# Designing a nanobody against the Pogseptimavirus tail protein

Our target is the tail protein from Pogseptimavirus: MSVLDQKTYDIILEEGADFGLRLRLKETELQCTQHPVTGNDENCVEVETPINLTYQEFTGSIADSLEDSATDIGSFTFQKTDAVNGVVDMSLGRAEVTAMLPYAQPTRDKYSPRIRFLGYYDVLVRDTQSDVVTRIMQGKVYFSDGVV

We start from this nanobody: QVQLVESGGGLVQAGGSLRLSCAASGRTSGISGTGWFRQAQGKEREFVATIDWINGSTYYTNSVKGRFTISRDDATNTVYLQMNSLKPEDTAIYYCAAVGFEPDVSLGEIEIEIYWGQGTQVTVSS

Predicted structure:
């Protein structure tokens, strides 16, 4: 399976700082009016609706490779700050960020020598009613050395 | 953004087979997964199967395991549901759904969107 065709979102963790990212989950559907005589769809518009996260549980892990034998570097914390309206915050505290420093490696992915490669992450959502697991985002994680 | 169009539904006798298709168009590079859901008359929409676009992993609801197979053609961004050994209780409208993400830099957020198709009717007669 080639990863070149897949969209990613890369994360840069900053030494000495907390990391936070808000995730907003929505669904989009086409809503049309039915013609009262013909029954045909007309006046269609796209409608976005927040997804209720009450039964959705989030996990996000960082590993040093994409292989099954990869070393687990750490995990993001998720807090459903507005579950009914589809909002969950993904975070790492500064202590957790600092604890990941030994895993950071030099990289050519970024121009700056102060930015090192840490690993790969994904975010998975489990529907607790059906036990279905869905990947909703992934990418690379980098570590930026603090200037100060 | 992303449009999904289902096809391949119809009337089939019990024990028969159908192949549903879900063609994705628009900004499909952000899609990480596609799934099939179904809604029988008078019931809530229920999960049937999903396929992860990154690693190809599949998941199925218990009532269809061994009978249904979800697959993806990467070249055409089309996801299929091969339904074998169909039973009358499989009768439903089948919906395709896709999940993807988009950064919203102006708000400092990531939007995760689920897109739905219009549905295609599957009817399994005794």
């Amino acid at each position: 399976m080639s990863v070149l065709d897949q969209k990613t979102y890369d994360i840069i963790l900053e030494e000495g700082a907390d990391f936070g990212l808000r995730l907003r989950l929505k669904e989009t559907e086409l809503q049309c009016t039915q013609h009262p005589v013909t029954g045909n769809d007309e006046n269609c518009v796209e409608v976005e609706t927040p997804i209720n996260l009450t039964y959705q549980e989030f996990t996000g892990s960082i590993a040093d490779s994409l292989e099954d034998s990869a070393t687990d570097i750490g995990s993001f914390t998720f807090q459903k700050t507005d579950a009914v309206n589809g909002v969950v915050d993904m975070s790492l505290g500064r202590a957790e960020v600092t604890a990941m420093l030994p895993y950071a490696q030099p990289t050519r992915d970024k121009y700056s020598p102060r930015i090192r490669f840490l690993g790969y992450y994904d975010v998975l959502v489990r529907d607790t009613q059906s036990d279905v697991v869905t990947r909703i985002m992934q990418g690379k994680v980098y570590f930026s050395d603090g200037v100060v | 953004q992303v449009q999904l169009v289902e096809s391949g539904g119809g009337l089939v006798q019990a024990g028969g087979s159908l192949r549903l298709s879900c063609a994705a168009s628009g900004r499909t590079s952000g899609i990480s997964g596609t799934g099939w859901f179904r809604q029988a008359q008078g019931k809530e929409r229920e999960f049937v199967a999903t396929i992860d676009w990154i690693n190809g992993s599949t998941y199925y609801t218990n009532s269809v395991k061994g009978r249904f197979t979800i697959s993806r053609d990467d070249a055409t961004n089309t996801v299929y549901l091969q339904m074998n050994s169909l039973k009358p209780e499989d009768t439903a409208i089948y919906y395709c759904a896709a999940v993807g993400f988009e950064p919203d830099v102006s708000l400092g957020e990531i939007e995760i969107e689920i897109y739905w198709g219009q549905g295609t009717q599957v009817t399994v007669s005794s």

Every structure and every effect on binding that I describe is a computational prediction, and none is a measurement.

## Across the CDR loops

Let's begin with W53A, in the binder's CDR2, where the tryptophan only grazes target Q6. Bearing this replacement, the binder is predicted to bind far less strongly. The alanine settles against Q6, but binder I54, V99 and F101 lose their contacts with target R135, T134 and M137, respectively. The big ring may therefore be supporting the surrounding loops, and we keep it.

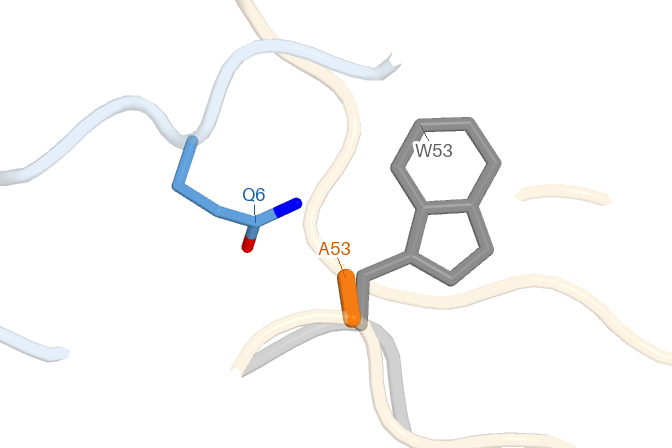
W53A beside target Q6, with the old side chain in gray, the new one in orange and the target in blue. The close-ups each come from a single predicted structure, whose polar contacts are dashed; the text counts only contacts that most of the models share.

Next comes G108R, in CDR3, where the glycine lightly brushes target L21 and R22. When you put arginine here, predicted affinity falls sharply. A backbone hydrogen bond to R22 appears, yet binder S29 and S32 lose theirs to target K7 and R135. Glycine allows backbone shapes that other residues resist, and the loop may need that freedom.

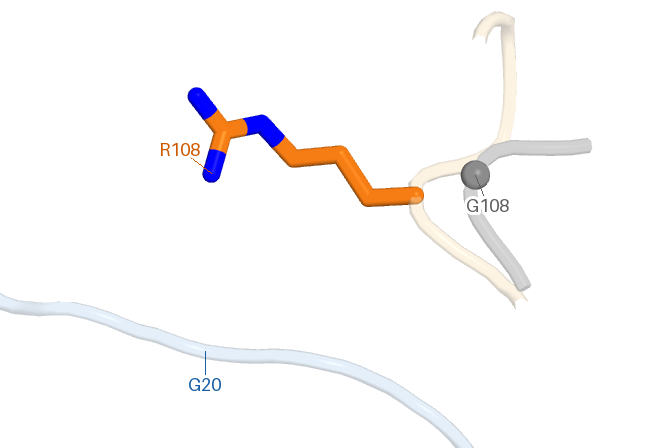
G108R, shown with target G20.

Back in CDR2, we try I54L. The isoleucine rests against target Q6, R135 and Q138. With leucine, computed binding comes out weaker than for the running best. It keeps Q6 and Q138, adding a backbone hydrogen bond to Q6, but lets go of R135. These side chains are isomers, so the position of the branch probably decides the fit against the arginine.

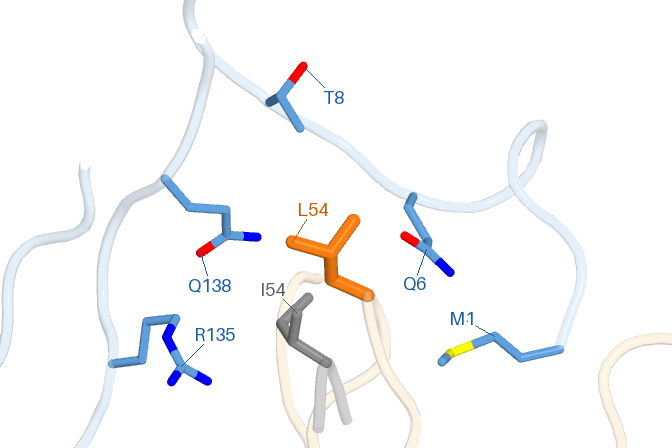
I54L among target M1, Q6, T8, R135 and Q138.

In CDR1, S29D replaces a serine whose backbone hydrogen-bonds to the backbone of target K7. The predicted direction for binding is steeply downward. That bond survives, and binder W53 and V99 even gain contacts, so the contacts don't explain the loss. One possibility is that a negative charge is unwelcome near target D5.

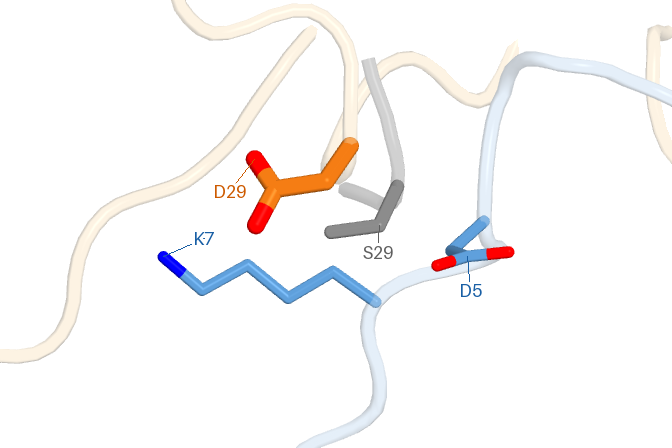
S29D with target D5 and K7.

Now take D52E, in CDR2, where the aspartate forms a salt bridge with target R135. Carrying glutamate, the binder is expected to hold the target much less tightly. The bridge remains, but binder S32 and I54 lose their hold on R135, and binder S29 loses its bond to target K7. The charge is unchanged, so I suspect the extra length disturbs the arrangement around the arginine.

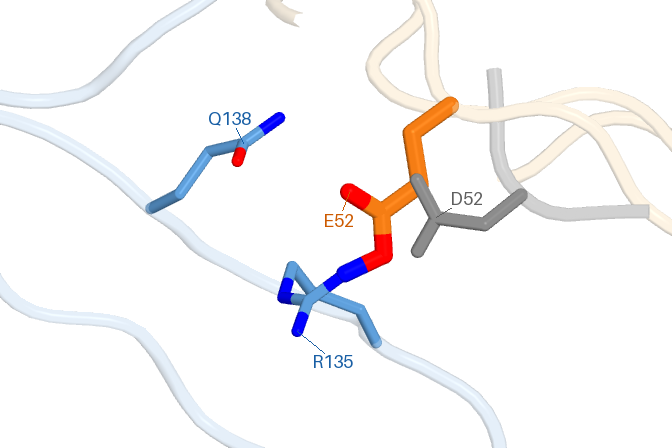
D52E next to target R135 and Q138.

## Along CDR3

F101W enlarges a binder ring that lies against target K7, T8, Y9 and M137. When you put tryptophan in, modelled affinity drops a long way. The new ring keeps K7, T8 and Y9 but misses M137, while binder S29 and V99 lose their links to target K7 and T134. Phenylalanine seems better sized to sit between the target's N-terminal loop and the strand carrying M137.

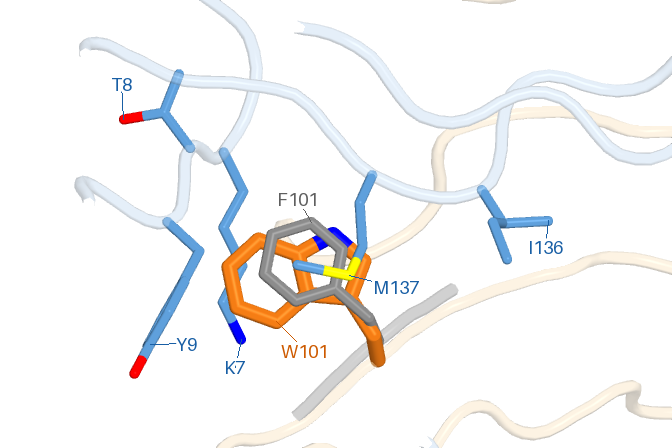
F101W among target K7, T8, Y9, I136 and M137.

Just along the loop, P103D replaces a proline that leans on target Y9. With aspartate, predicted binding is far weaker than for the running best. Y9 is still in contact, but the hydrogen bonds from binder S29 and S32 to the target disappear. Proline restricts the backbone, so lost rigidity could be responsible, as could a charge placed against an aromatic ring.

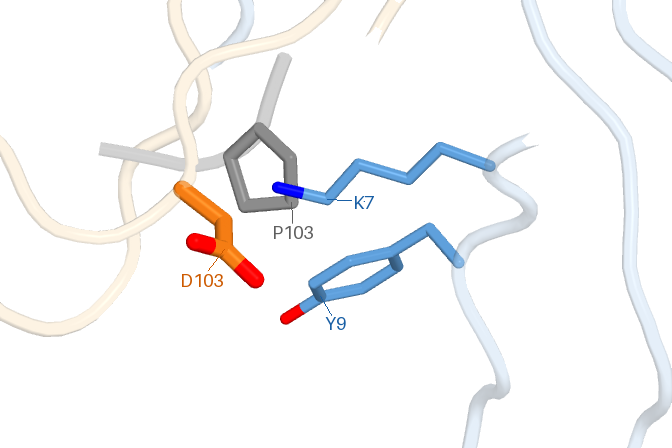
P103D beside target K7 and Y9.

Near the start of CDR3, V99L lengthens a side chain that touches target T134. For binding, the prediction points downward. Leucine meets target I136 instead, and binder S32 and I54 lose contact with target R135, as binder F101 does with target M137. The longer side chain may nudge this whole patch out of position.

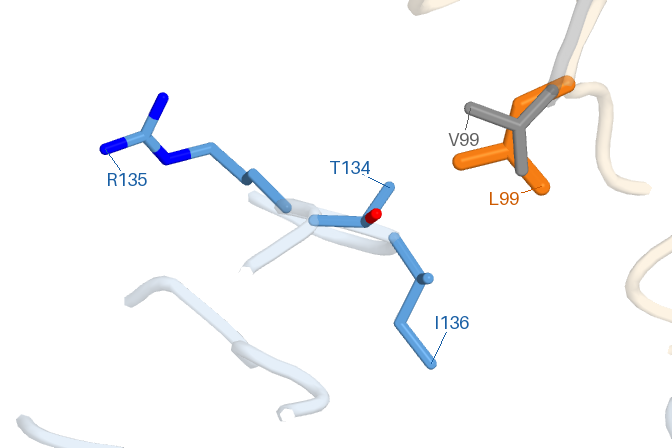
V99L with target T134, R135 and I136.

At the other end of CDR3 we have I114Q. This isoleucine pairs its backbone with target K26 and T28, and nestles against target E27 and I51. Bearing glutamine, the binder binds much less strongly in the prediction. The backbone bonds and the E27 contact persist, but I51 is lost. A polar amide is probably a poor substitute against that hydrophobic side chain.

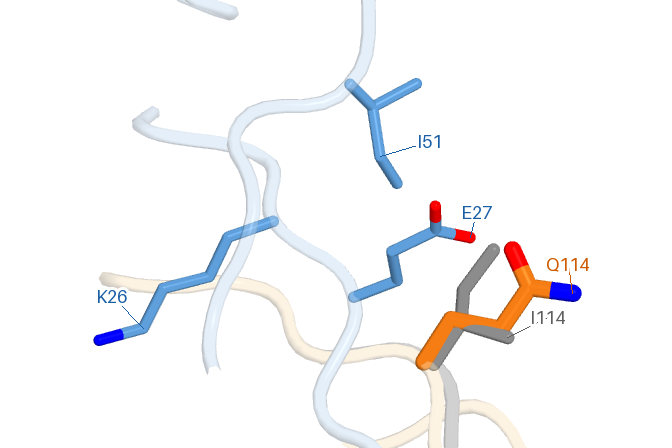
I114Q near target K26, E27 and I51.

The next variant is S106A, in the middle of CDR3, where the serine makes no lasting contact with the target. When you put alanine there, predicted affinity rises. Alanine makes no lasting contact either, although binder S32 now rests against target R135. Any benefit looks indirect, perhaps through the loop's preferred shape. We carry S106A forward, and this variant replaces the starting design as the running best.

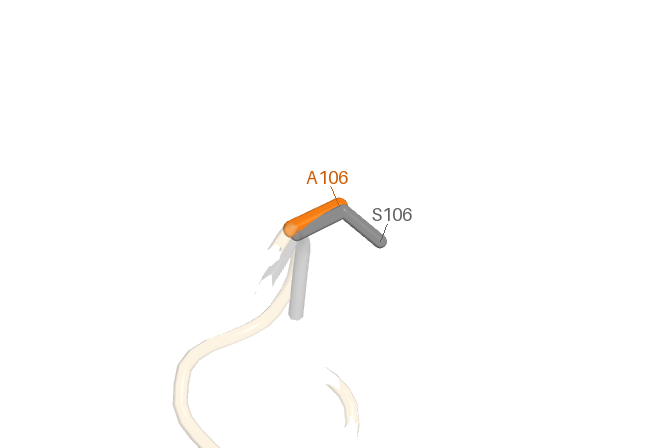
S106A, with no target residue close enough to be drawn.

On that background we try I114L, again replacing the isoleucine that touches target E27 and I51 and bonds to the backbone of K26 and T28. With leucine, computed binding comes out far weaker than for the running best. As with glutamine, the backbone pairing and E27 remain while I51 drops away. Being hydrophobic is apparently not enough, and reaching I51 seems to take isoleucine's shape.

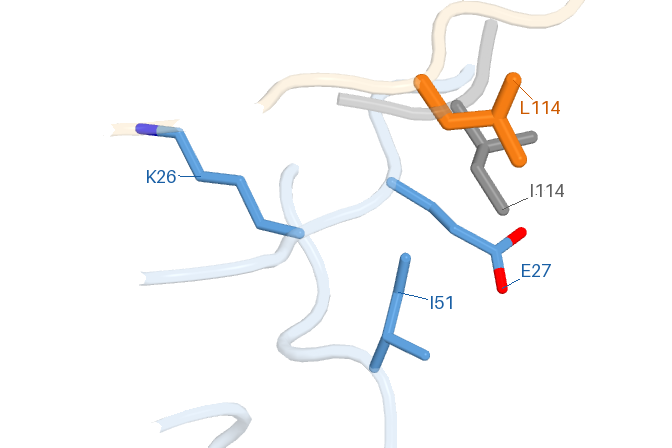
I114L near target K26, E27 and I51.

Next door is E113T. In the running best, this glutamate lies along target K26 and forms a salt bridge with it, while also sitting near the like charge of target E48. The expected effect on binding is a decrease. Threonine only skims target K26, E27, T28 and E48, and binder S32 loses its grip on target R135. Giving up the bridge plausibly costs more than relieving the repulsion gains.

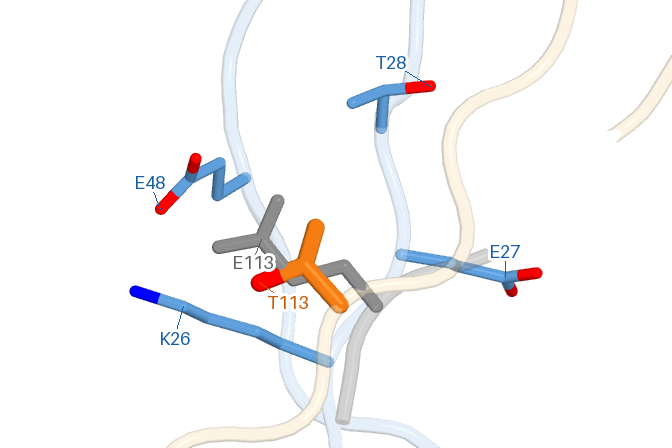
E113T with target K26, E27, T28 and E48.

## Around target R135 and the N-terminal loop

N55T takes us to a CDR2 asparagine that makes only glancing contact with target R135. Carrying threonine, the binder is predicted to bind less strongly. The contact with R135 stays just as faint, and binder R27 no longer sits close to the like charge of target K7. Neither explains the decline, though a branched residue might suit this part of the loop less well.

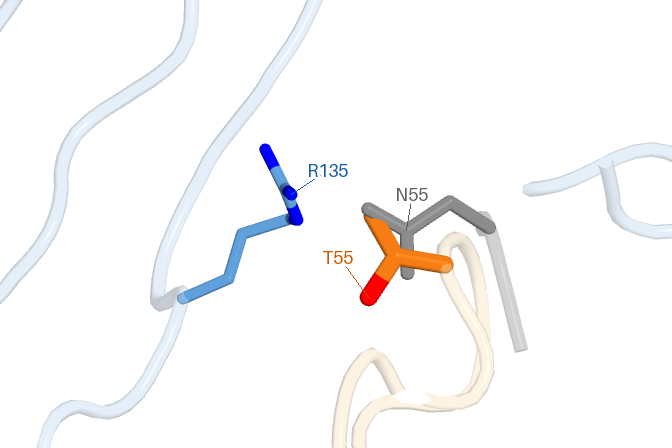
N55T beside target R135.

We return to CDR3 for V99G, which removes the side chain touching target T134. When you put glycine here, modelled affinity falls steeply. The binder shifts on the target, the glycine merely brushes target V3 and L4, and binder S32 parts from target R135. Both leucine and glycine lose T134, which suggests that valine's compact bulk helps seat the binder.

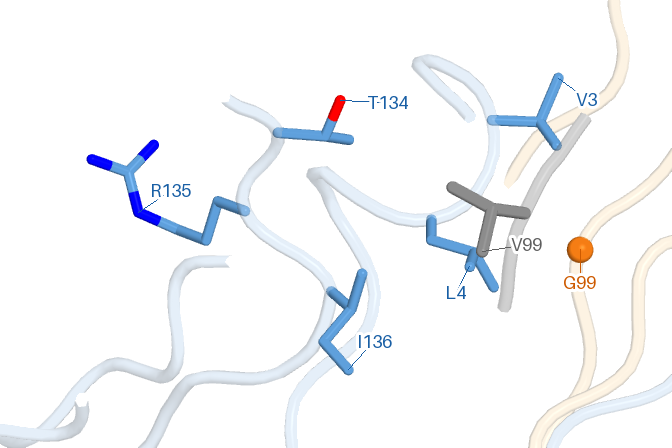
V99G with target V3, L4, T134, R135 and I136.

In CDR1, S32T adds a methyl group to a serine that touches target R135 and hydrogen-bonds to its backbone. With threonine, predicted binding comes out stronger than for the running best. Both interactions remain, and binder Y59 gains a contact with target V132. Threonine keeps the hydroxyl, and its branch may help hold that group in place. S32T joins S106A in the running best.

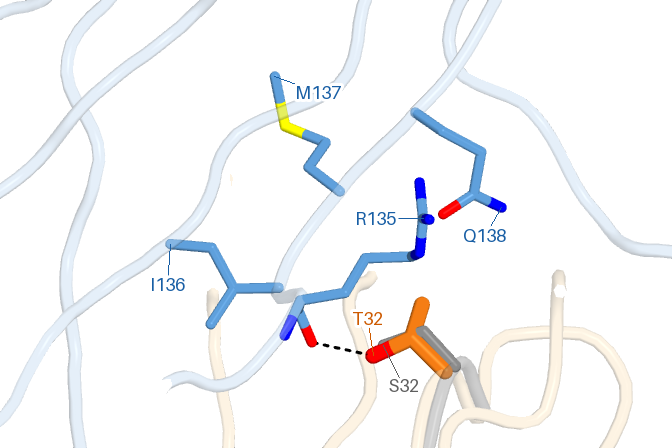
S32T alongside target R135, I136, M137 and Q138.

At the same position, T32I replaces the threonine that now rests on target R135 and bonds to its backbone. The computed direction for binding is sharply downward. Isoleucine touches target R135 and I136, but the hydrogen bond is gone, and binder D52 no longer lies snugly against R135. Isoleucine is branched too, so the missing hydroxyl is the likely cause, perhaps along with the added bulk.

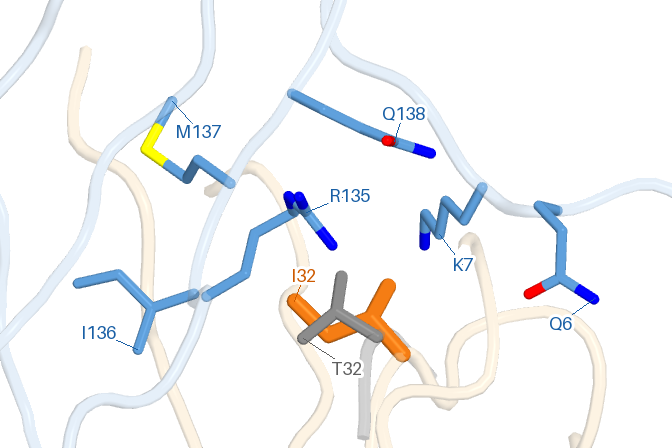
T32I among target Q6, K7, R135, I136, M137 and Q138.

Also in CDR1, S29Y replaces the serine that pairs its backbone with target K7. Bearing tyrosine, the binder is predicted to bind with about the same strength. The backbone pairing gives way to a hydrogen bond with the backbone of target Q6 and close contact with Q6 and K7, a trade that may simply balance out. Since a large neutral residue is tolerated, charge looks the likelier problem with S29D. The running best keeps its serine.

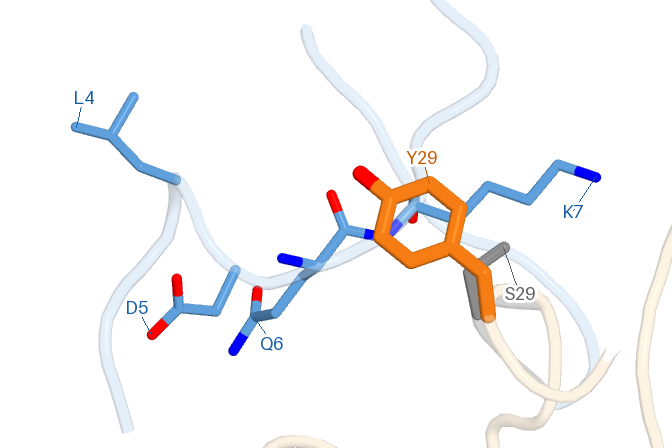
S29Y beside target L4, D5, Q6 and K7.

## The whole interface

Our best design overall carries S32T and S106A. It is predicted to bind far better than the starting nanobody, and its interface is modelled with confidence.

Here is its sequence: QVQLVESGGGLVQAGGSLRLSCAASGRTSGITGTGWFRQAQGKEREFVATIDWINGSTYYTNSVKGRFTISRDDATNTVYLQMNSLKPEDTAIYYCAAVGFEPDVALGEIEIEIYWGQGTQVTVSS

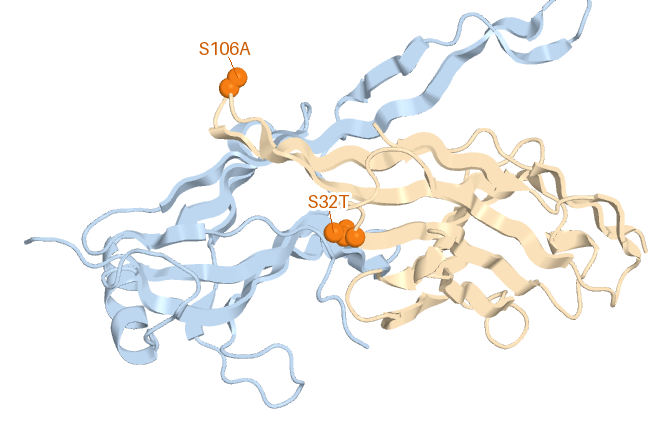
The final complex, with the target in pale blue, the binder in pale orange and the side chains from S32T and S106A as orange spheres.

So what does this target want from a binder? The predictions favor a CDR3 that runs alongside the target's strand, with binder I110, I112 and I114 pairing their backbones with target R22, R24, K26 and T28 and supplying hydrophobic side chains. Of these, only position 114 is varied here, and it favors isoleucine, which reaches target I51. Acidic binder residues complement the target's basic ones: E102 meets K7, E109 meets R24 and E111 meets K26. Binder E113 is also worth keeping, despite the nearby target E48.

Around target R135, the predictions favor a close fit from the binder: a short acid at 52, isoleucine at 54, valine at 99, and a small hydroxyl-bearing residue at 32, preferably threonine. Against target Y9, they favor binder F101 and P103. Where the binder makes little or no direct contact, they prefer alanine at 106 and leaving W53, N55 and G108 alone.

They argue against new negative charge at binder positions 29 and 103, against losing the hydroxyl at 32, and against larger side chains at 52, 99 and 101. On this surface, even a replacement that keeps the charge or the hydrophobic character can cost a great deal of predicted affinity when it changes the shape.